# A minibinder against the fritz homolog

A phenylalanine lies on a helix in the middle of this site, with other aromatic and aliphatic side chains around it and charged residues at the rim. The target is the WD repeat-containing and planar cell polarity effector protein fritz homolog, possibly just one domain of it.

Target sequence: ALSGGQLGPGELLQQRLRCGQVDQALGILGAMEWSTMGTECYRALTSVTDYLLRLELDQTREAQLEAALGVFYVPPRPLSDSVVLEYRGPISKYARRFFHHLLRHQRFEKAFLLAVDIGARDLFMV

Starting binder, 92 residues: LAEWFLREIAKLLRKMAKKYRENYDLFIEAADKIDRAPGEDEAFDAMIDFFRKLRRKMSAADYRDVVREAGEIFQKYIEMLKESGEYEDYED

Modelled complex:
């Protein structure tokens, strides 16, 4: 690497999470390129979603989880078929955890919305 | 039980076709597609595709109205799965 001692985006993202700076971590995640940094993007996404899923659910954290998962499921530019094929399975585990959090908290409308917005048929096949 | 859920969603869509007449054909076509799907996978895909399209076709308030009623059906579906033992709570 030619970074000359600068943190890579994945390491910077982890630093922001350790400080509780979730919105900043999401900004870093949204700027990362899946086509060249697929593994790093996957690790970053799972780190953010896992961090949030260990906290109590509230409106802000729901929005942050939706934003994180949206990087993969509703990206502003479509991800390549190979990226989707490689990471959809592993990422669906995190989408399912969020879905179950919503169900446990009796947020059935939001859970339905989540499954629809992600486009994940498997969330309906619990 | 998924068949019950999908049929209830189709019934809701036919009800909403009468309420939101600007999108009447969209609602009826979706309800028919769900009912005539060759299997559950195709029916769920039809439902998902419809709601994603509908989000772009009506106001946020009207979309939320349809989703709210779908959420009520979904609640019953989840409760039925829990009673039948087909649903597992995850505590991770």
């Amino acid at each position: 690497a030619l970074s000359g001692g600068q943190l890579g985006p994945g390491e910077l993202l982890q630093q922001r999470l350790r400080c509780g700076q979730v919105d900043q971590a999401l900004g870093i995640l949204g700027a990362m390129e899946w086509s060249t940094m697929g593994t790093e993007c996957y690790r970053a996404l799972t780190s953010v979603t896992d961090y949030l899923l260990r906290l109590e659910l509230d409106q802000t954290r729901e929005a942050q989880l939706e934003a994180a998962l949206g990087v993969f499921y509703v990206p502003p530019r479509p991800l390549s078929d190979s990226v989707v094929l490689e990471y959809r399975g592993p990422i669906s585990k995190y989408a399912r955890r969020f879905f179950h959090h919503l169900l446990r908290h009796q947020r059935f409308e939001k859970a339905f919305l989540l499954a629809v917005d992600i486009g994940a048929r498997d969330l309906f096949m619990v | 039980l998924a068949e019950w859920f999908l049929r209830e969603i189709a019934k809701l869509l036919r009800k909403m076709a009468k309420k939101y007449r600007e999108n009447y054909d969209l609602f009826i076509e979706a309800a028919d597609k769900i009912d005539r799907a060759p299997g559950e996978d195709e029916a769920f895909d039809a439902m998902i595709d419809f709601f994603r399209k509908l989000r772009r076709k009506m106001s946020a308030a009207d979309y939320r109205d349809v989703v709210r009623e779908a959420g009520e059906i979904f609640q019953k579906y989840i409760e039925m799965l829990k009673e039948s033992g087909e649903y597992e709570d995850y505590e991770d």

That phenylalanine is target F112, and the binder meets it and its neighbours mostly through helices 3 and 4. The structures are models, and every verdict on binding is a prediction drawn from them, not a measurement. Each step mutates the template, meaning the best design so far, and is compared with it.

## Around target F124 and R121

The first step is Y77G, in binder helix 4, and predicted binding is reduced. The tyrosine hydrogen-bonds to the backbone of target F124, which glycine cannot reach. Binder I78 also loses target L103, and binder Y87 loses target H100, so the cost may include a loosening of this whole end, glycine being a poor helix former.

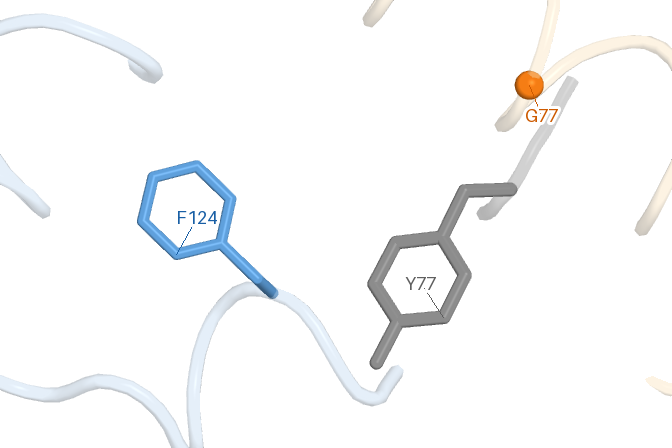
Y77G beside target F124, with the old side chain in gray, the new one in orange and target residues in blue. Here and below, any dashes link polar atoms that lie close in one sampled model; the text counts only contacts that most of the models share.

D41N, D45N, M47Q and R55K come together in helix 3 and leave predicted binding unchanged. The asparagines trade salt bridges with target R121 for hydrogen bonds. Binder Q47 keeps target F112 but loses F124, and K55 only grazes target D117, which the arginine paired with. These salt bridges appear dispensable, at least in this combination.

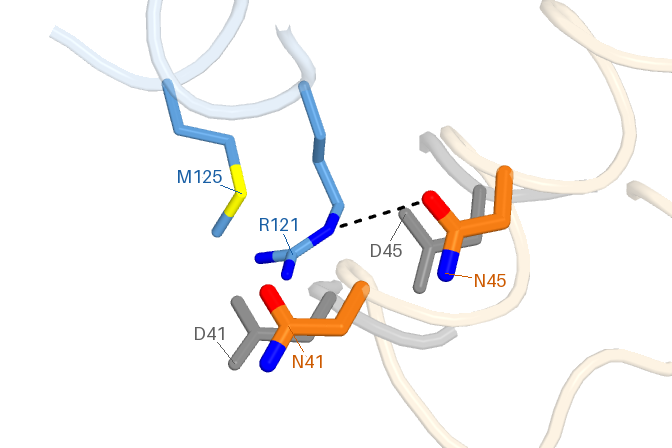
D41N and D45N with target R121 and M125.

With I48V and I78V, predicted binding stays about the same. Binder residue 48 withdraws from target G119, R121 and F124 and rests against V116, while residue 78 keeps target F108 but gives up L103. Each valine still finds a nonpolar partner, which may be enough.

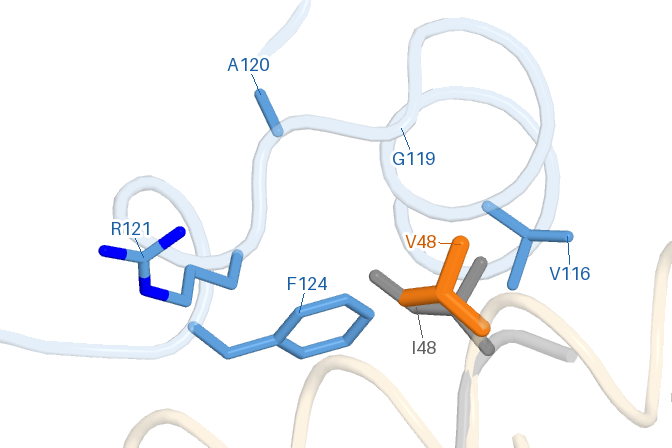
I48V among target V116, G119, A120, R121 and F124.

The next step combines E40P, I48V, R64P and I78L, with little expected effect on binding. Binder V48 again settles on target V116, and L78 touches F108 without L103. The prolines replace residues that only brush target M125 and E109, so there is little contact to lose.

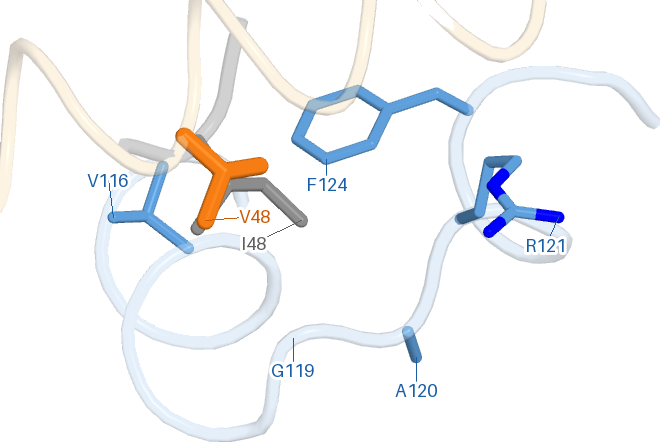
I48V in this combination, near target V116, R121 and F124.

F44H, R52V, G71K and Q75M together are expected to hurt. Binder H44 keeps the phenylalanine's partners, target R121, F124 and M125, but is more polar. V52 cannot make the arginine's hydrogen bonds to the backbone of target V116 and D117. K71 leans on target F108 and E109, and M75 stays on F108, while binder F5 and M47 lose target F112. Any of these could contribute, and the template stays as it is.

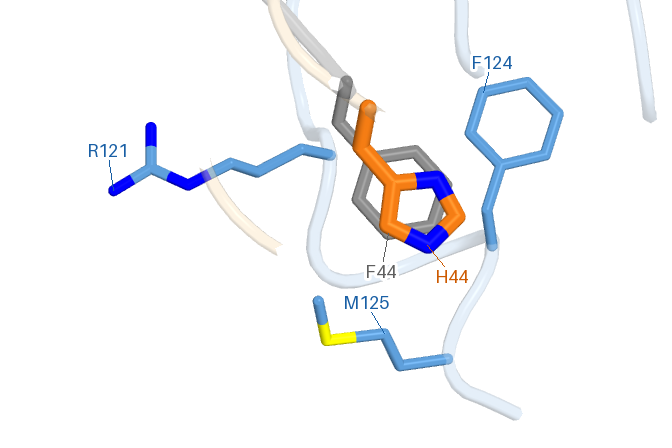
F44H against target R121, F124 and M125.

## The binder's tail and the target's rim

Q75E with Y90D leaves predicted binding where it was. Binder E75 lies against target F108 as the glutamine does. In the tail, D90 still touches target H100 but loses the backbone hydrogen bond to R104, so neither that bond nor the ring seems essential.

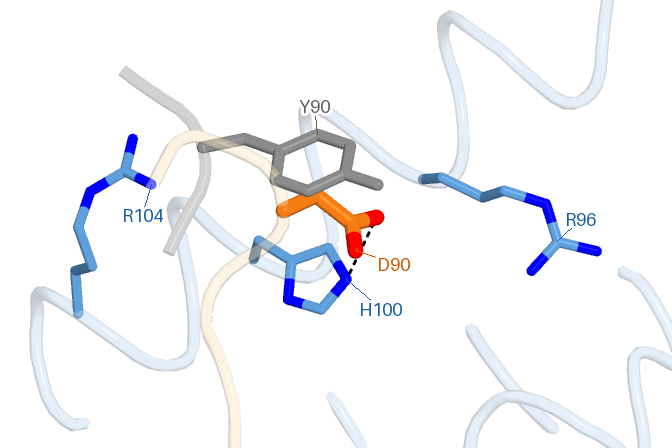
Y90D near target R96, H100 and R104.

For F44Y alone, predicted binding is unchanged. The ring still covers target R121, F124 and M125, and the added hydroxyl gains no hydrogen bond to the target. Binder R52 and Y77 lose their bonds to the backbone of target V116 and F124, respectively, which cautions against reading much into any single bond.

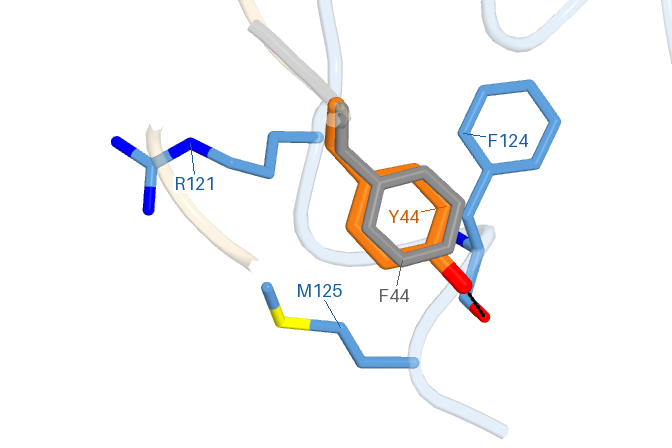
F44Y with target R121, F124 and M125.

Next is D41A, and predicted binding is improved. The salt bridge to target R121 disappears, but the alanine stays in contact with that residue. Perhaps the carboxylate costs more to desolvate than it repays, with binder D45 already pairing with the arginine; alanine also suits a helix. D41A enters the template.

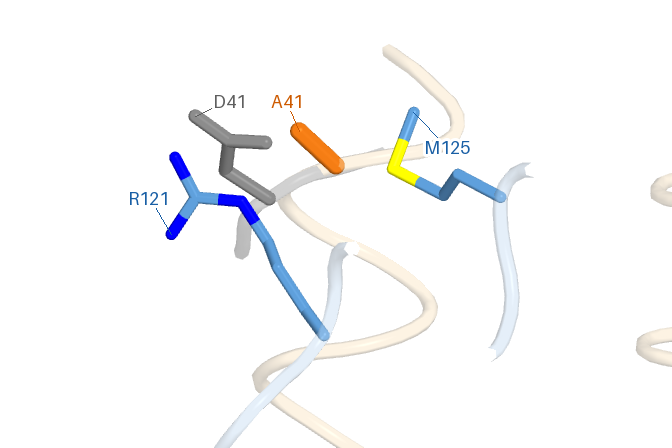
D41A beside target R121 and M125.

## Helix 4, the tail and the backbone at target V116

A70K and I78Y, both in helix 4, greatly reduce predicted binding. Their partners stay the same, target F112 for residue 70 and L103 and F108 for residue 78, though binder R52 loses its bond to the D117 backbone. A long, charged lysine against F112 is a plausible culprit, but the bulkier tyrosine could also crowd the interface.

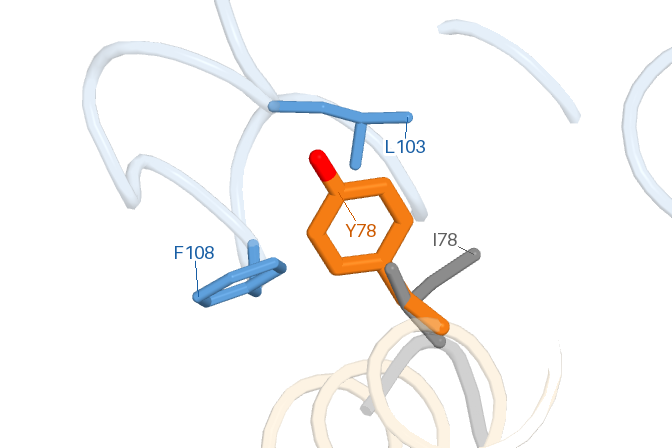
I78Y against target L103 and F108.

In the tail, D89P with Y90T is expected to help. Binder P89 just brushes target R104, where the aspartate has no lasting contact. T90 keeps the backbone hydrogen bond to R104 but no longer lies against H100. The contacts hardly explain the gain, though proline may stiffen the loop. Both mutations are carried forward.

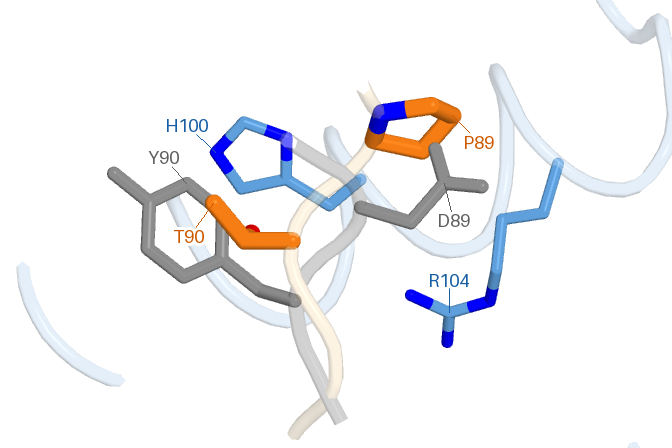
D89P and Y90T near target H100 and R104.

R52V returns with A70M, and predicted binding falls sharply. Valine gives up the bonds to the backbone of target V116 and D117 and makes no lasting contact, while binder M70 remains on target F112. Both enlargements of A70 now accompany large losses, suggesting a tight space, although neither is tested alone.

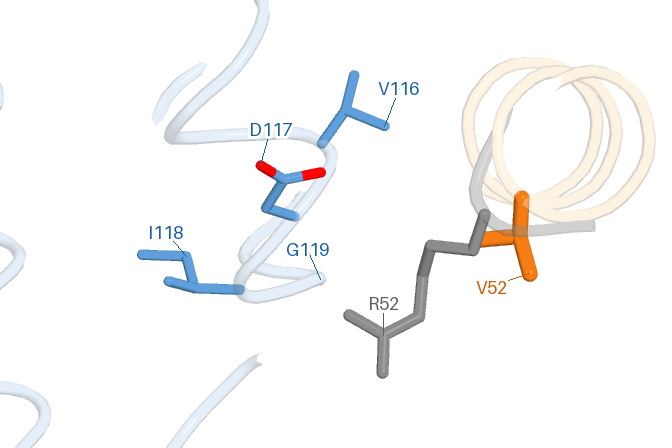
R52V facing target V116, D117, I118 and G119.

D92N, at the binder's C terminus, makes no appreciable difference to predicted binding. The aspartate only skims target R97 and R104, and the asparagine has no stable partner, as one might expect of a loose chain end.

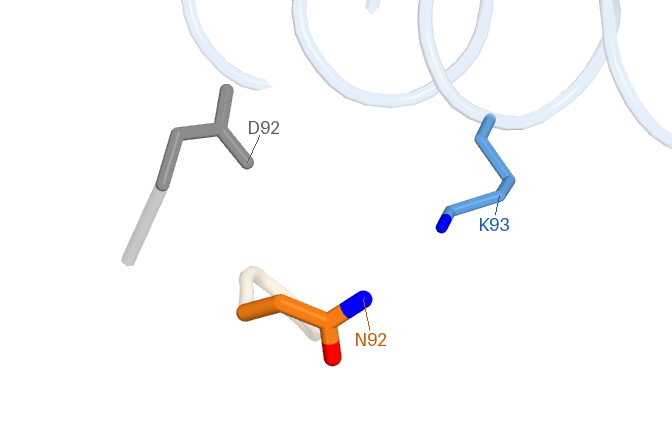
D92N near target K93, with the old binder laid onto the new pose.

The pair I48Y and R52Y is expected to hurt badly. Binder Y48 spreads over target V116, G119, A120, R121 and F124 and hydrogen-bonds to the backbone of A120 and R121. Y52, however, makes no lasting contact. Either the lost arginine bonds outweigh these additions or the ring at 48 is too large; a wider footprint need not mean a better fit.

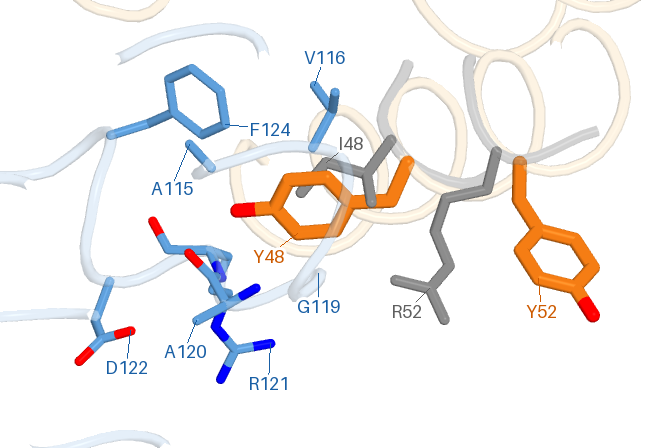
I48Y and R52Y around target V116, G119, A120, R121 and F124.

## The aromatic patch and its edges

Q75E now comes alone, and predicted binding is unchanged. Glutamate rests on target F108 just as glutamine does, probably through the methylene groups they share, so the charge seems to matter little.

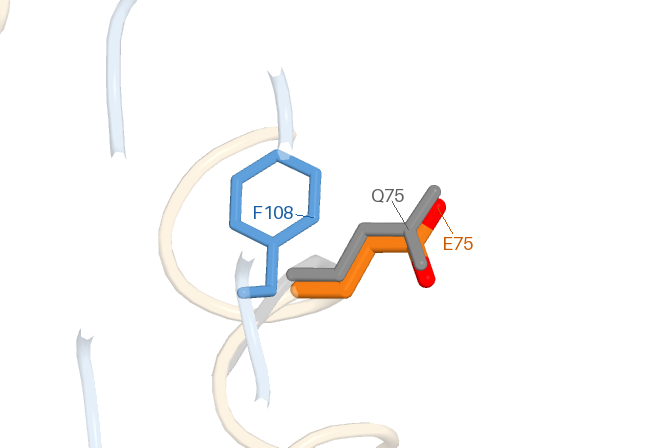
Q75E against target F108.

M47Y, F51M, F74V and D92N together bring a large drop in predicted binding. Binder F74 reaches target F99, L103, F108, A111, F112 and F124, whereas valine loses F99, L103 and A111. Y47 keeps target F112 but loses F124, M51 retains F112 and V116, and N92 has no partner. Binder I48 also slips off target R121 and F124. An underfilled pocket at 74 is the likeliest explanation, though the mutation is not isolated.

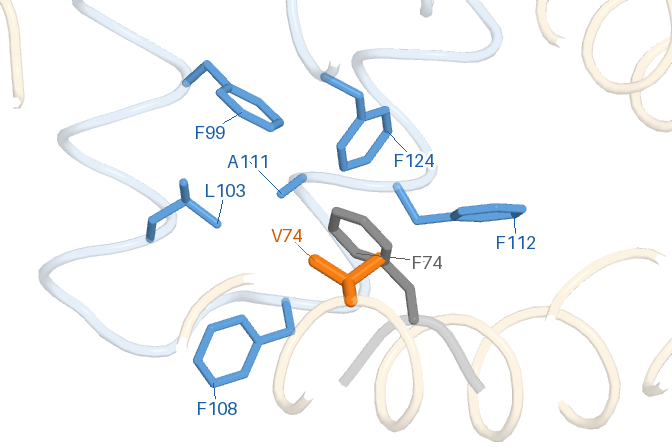
F74V amid target F99, L103, F108, A111, F112 and F124.

With A2Q, R52Q, Y63F and E79K, predicted binding is improved. Binder Q2, in helix 1, reaches target M125, which the alanine does not. Q52 loses the bond to the D117 backbone but keeps the one to V116, something neither valine nor tyrosine manages. F63 stays on target L113, a natural partner for a nonpolar ring, and residue 79 has no lasting contact before or after. The credit cannot be divided, and all four join the template.

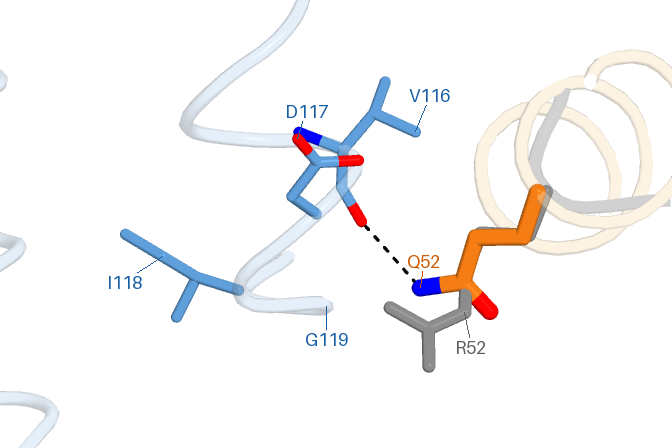
R52Q facing target V116, D117, I118 and G119.

A41N leaves predicted binding about the same. Asparagine stays against target R121, though both it and binder Q2 lose M125. With alanine and asparagine roughly equivalent, the earlier gain may owe more to removing the charge than to shrinking the side chain. The template keeps alanine.

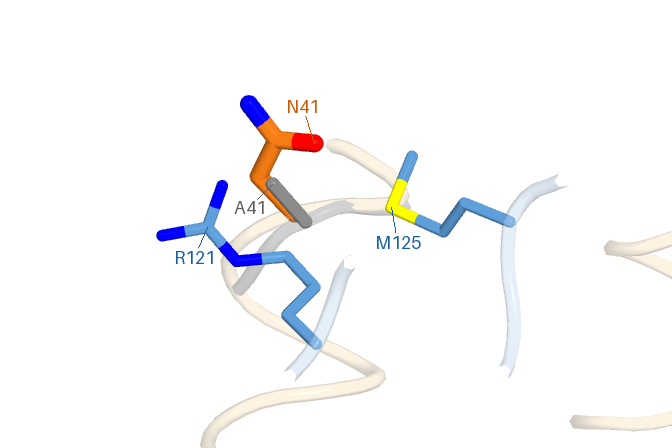
A41N beside target R121 and M125.

## The whole interface

The best design carries A2Q, D41A, R52Q, Y63F, E79K, D89P and Y90T. Its predicted binding is greatly improved over the start, and its interface is modelled with confidence. In this last model, binder T90 hydrogen-bonds to target H100.

Final binder: LQEWFLREIAKLLRKMAKKYRENYDLFIEAADKIDRAPGEAEAFDAMIDFFQKLRRKMSAADFRDVVREAGEIFQKYIKMLKESGEYEPTED

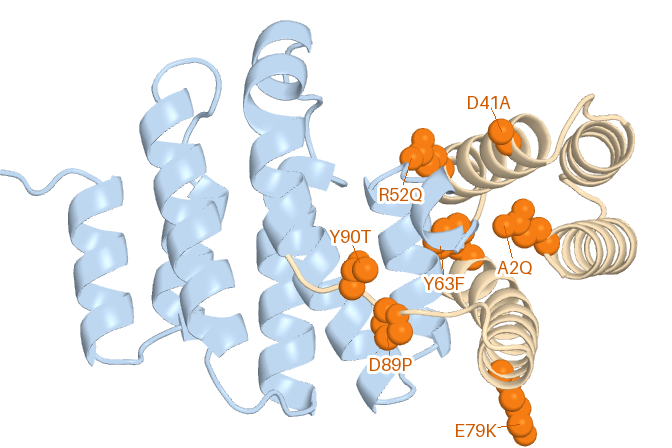
The final complex, with the target in pale blue, the binder in pale orange and side chains that differ from the start as orange spheres.

The predictions favor a binder that keeps a close-fitting hydrophobic cover over target F108, F112 and F124. That means a large aromatic at binder 74, supported by F5, M47 and F51, with phenylalanine or tyrosine at 44, medium aliphatics at 48 and 78, and a small residue at 70. Binder F63 and V67 cover target L113.

Around this core, they favor tyrosine at binder 77 and a flexible hydrogen-bond donor at 52, such as glutamine or arginine, to reach the target's backbone. A neutral residue at 41 and the P89–T90 tail are also favored, while 75 and 92 tolerate either an acid or an amide.

Glycine at 77 is best avoided. On the weaker evidence of combined mutations, so are long side chains at 70, valine at 74, valine or tyrosine at 52, and tyrosine at 48 or 78.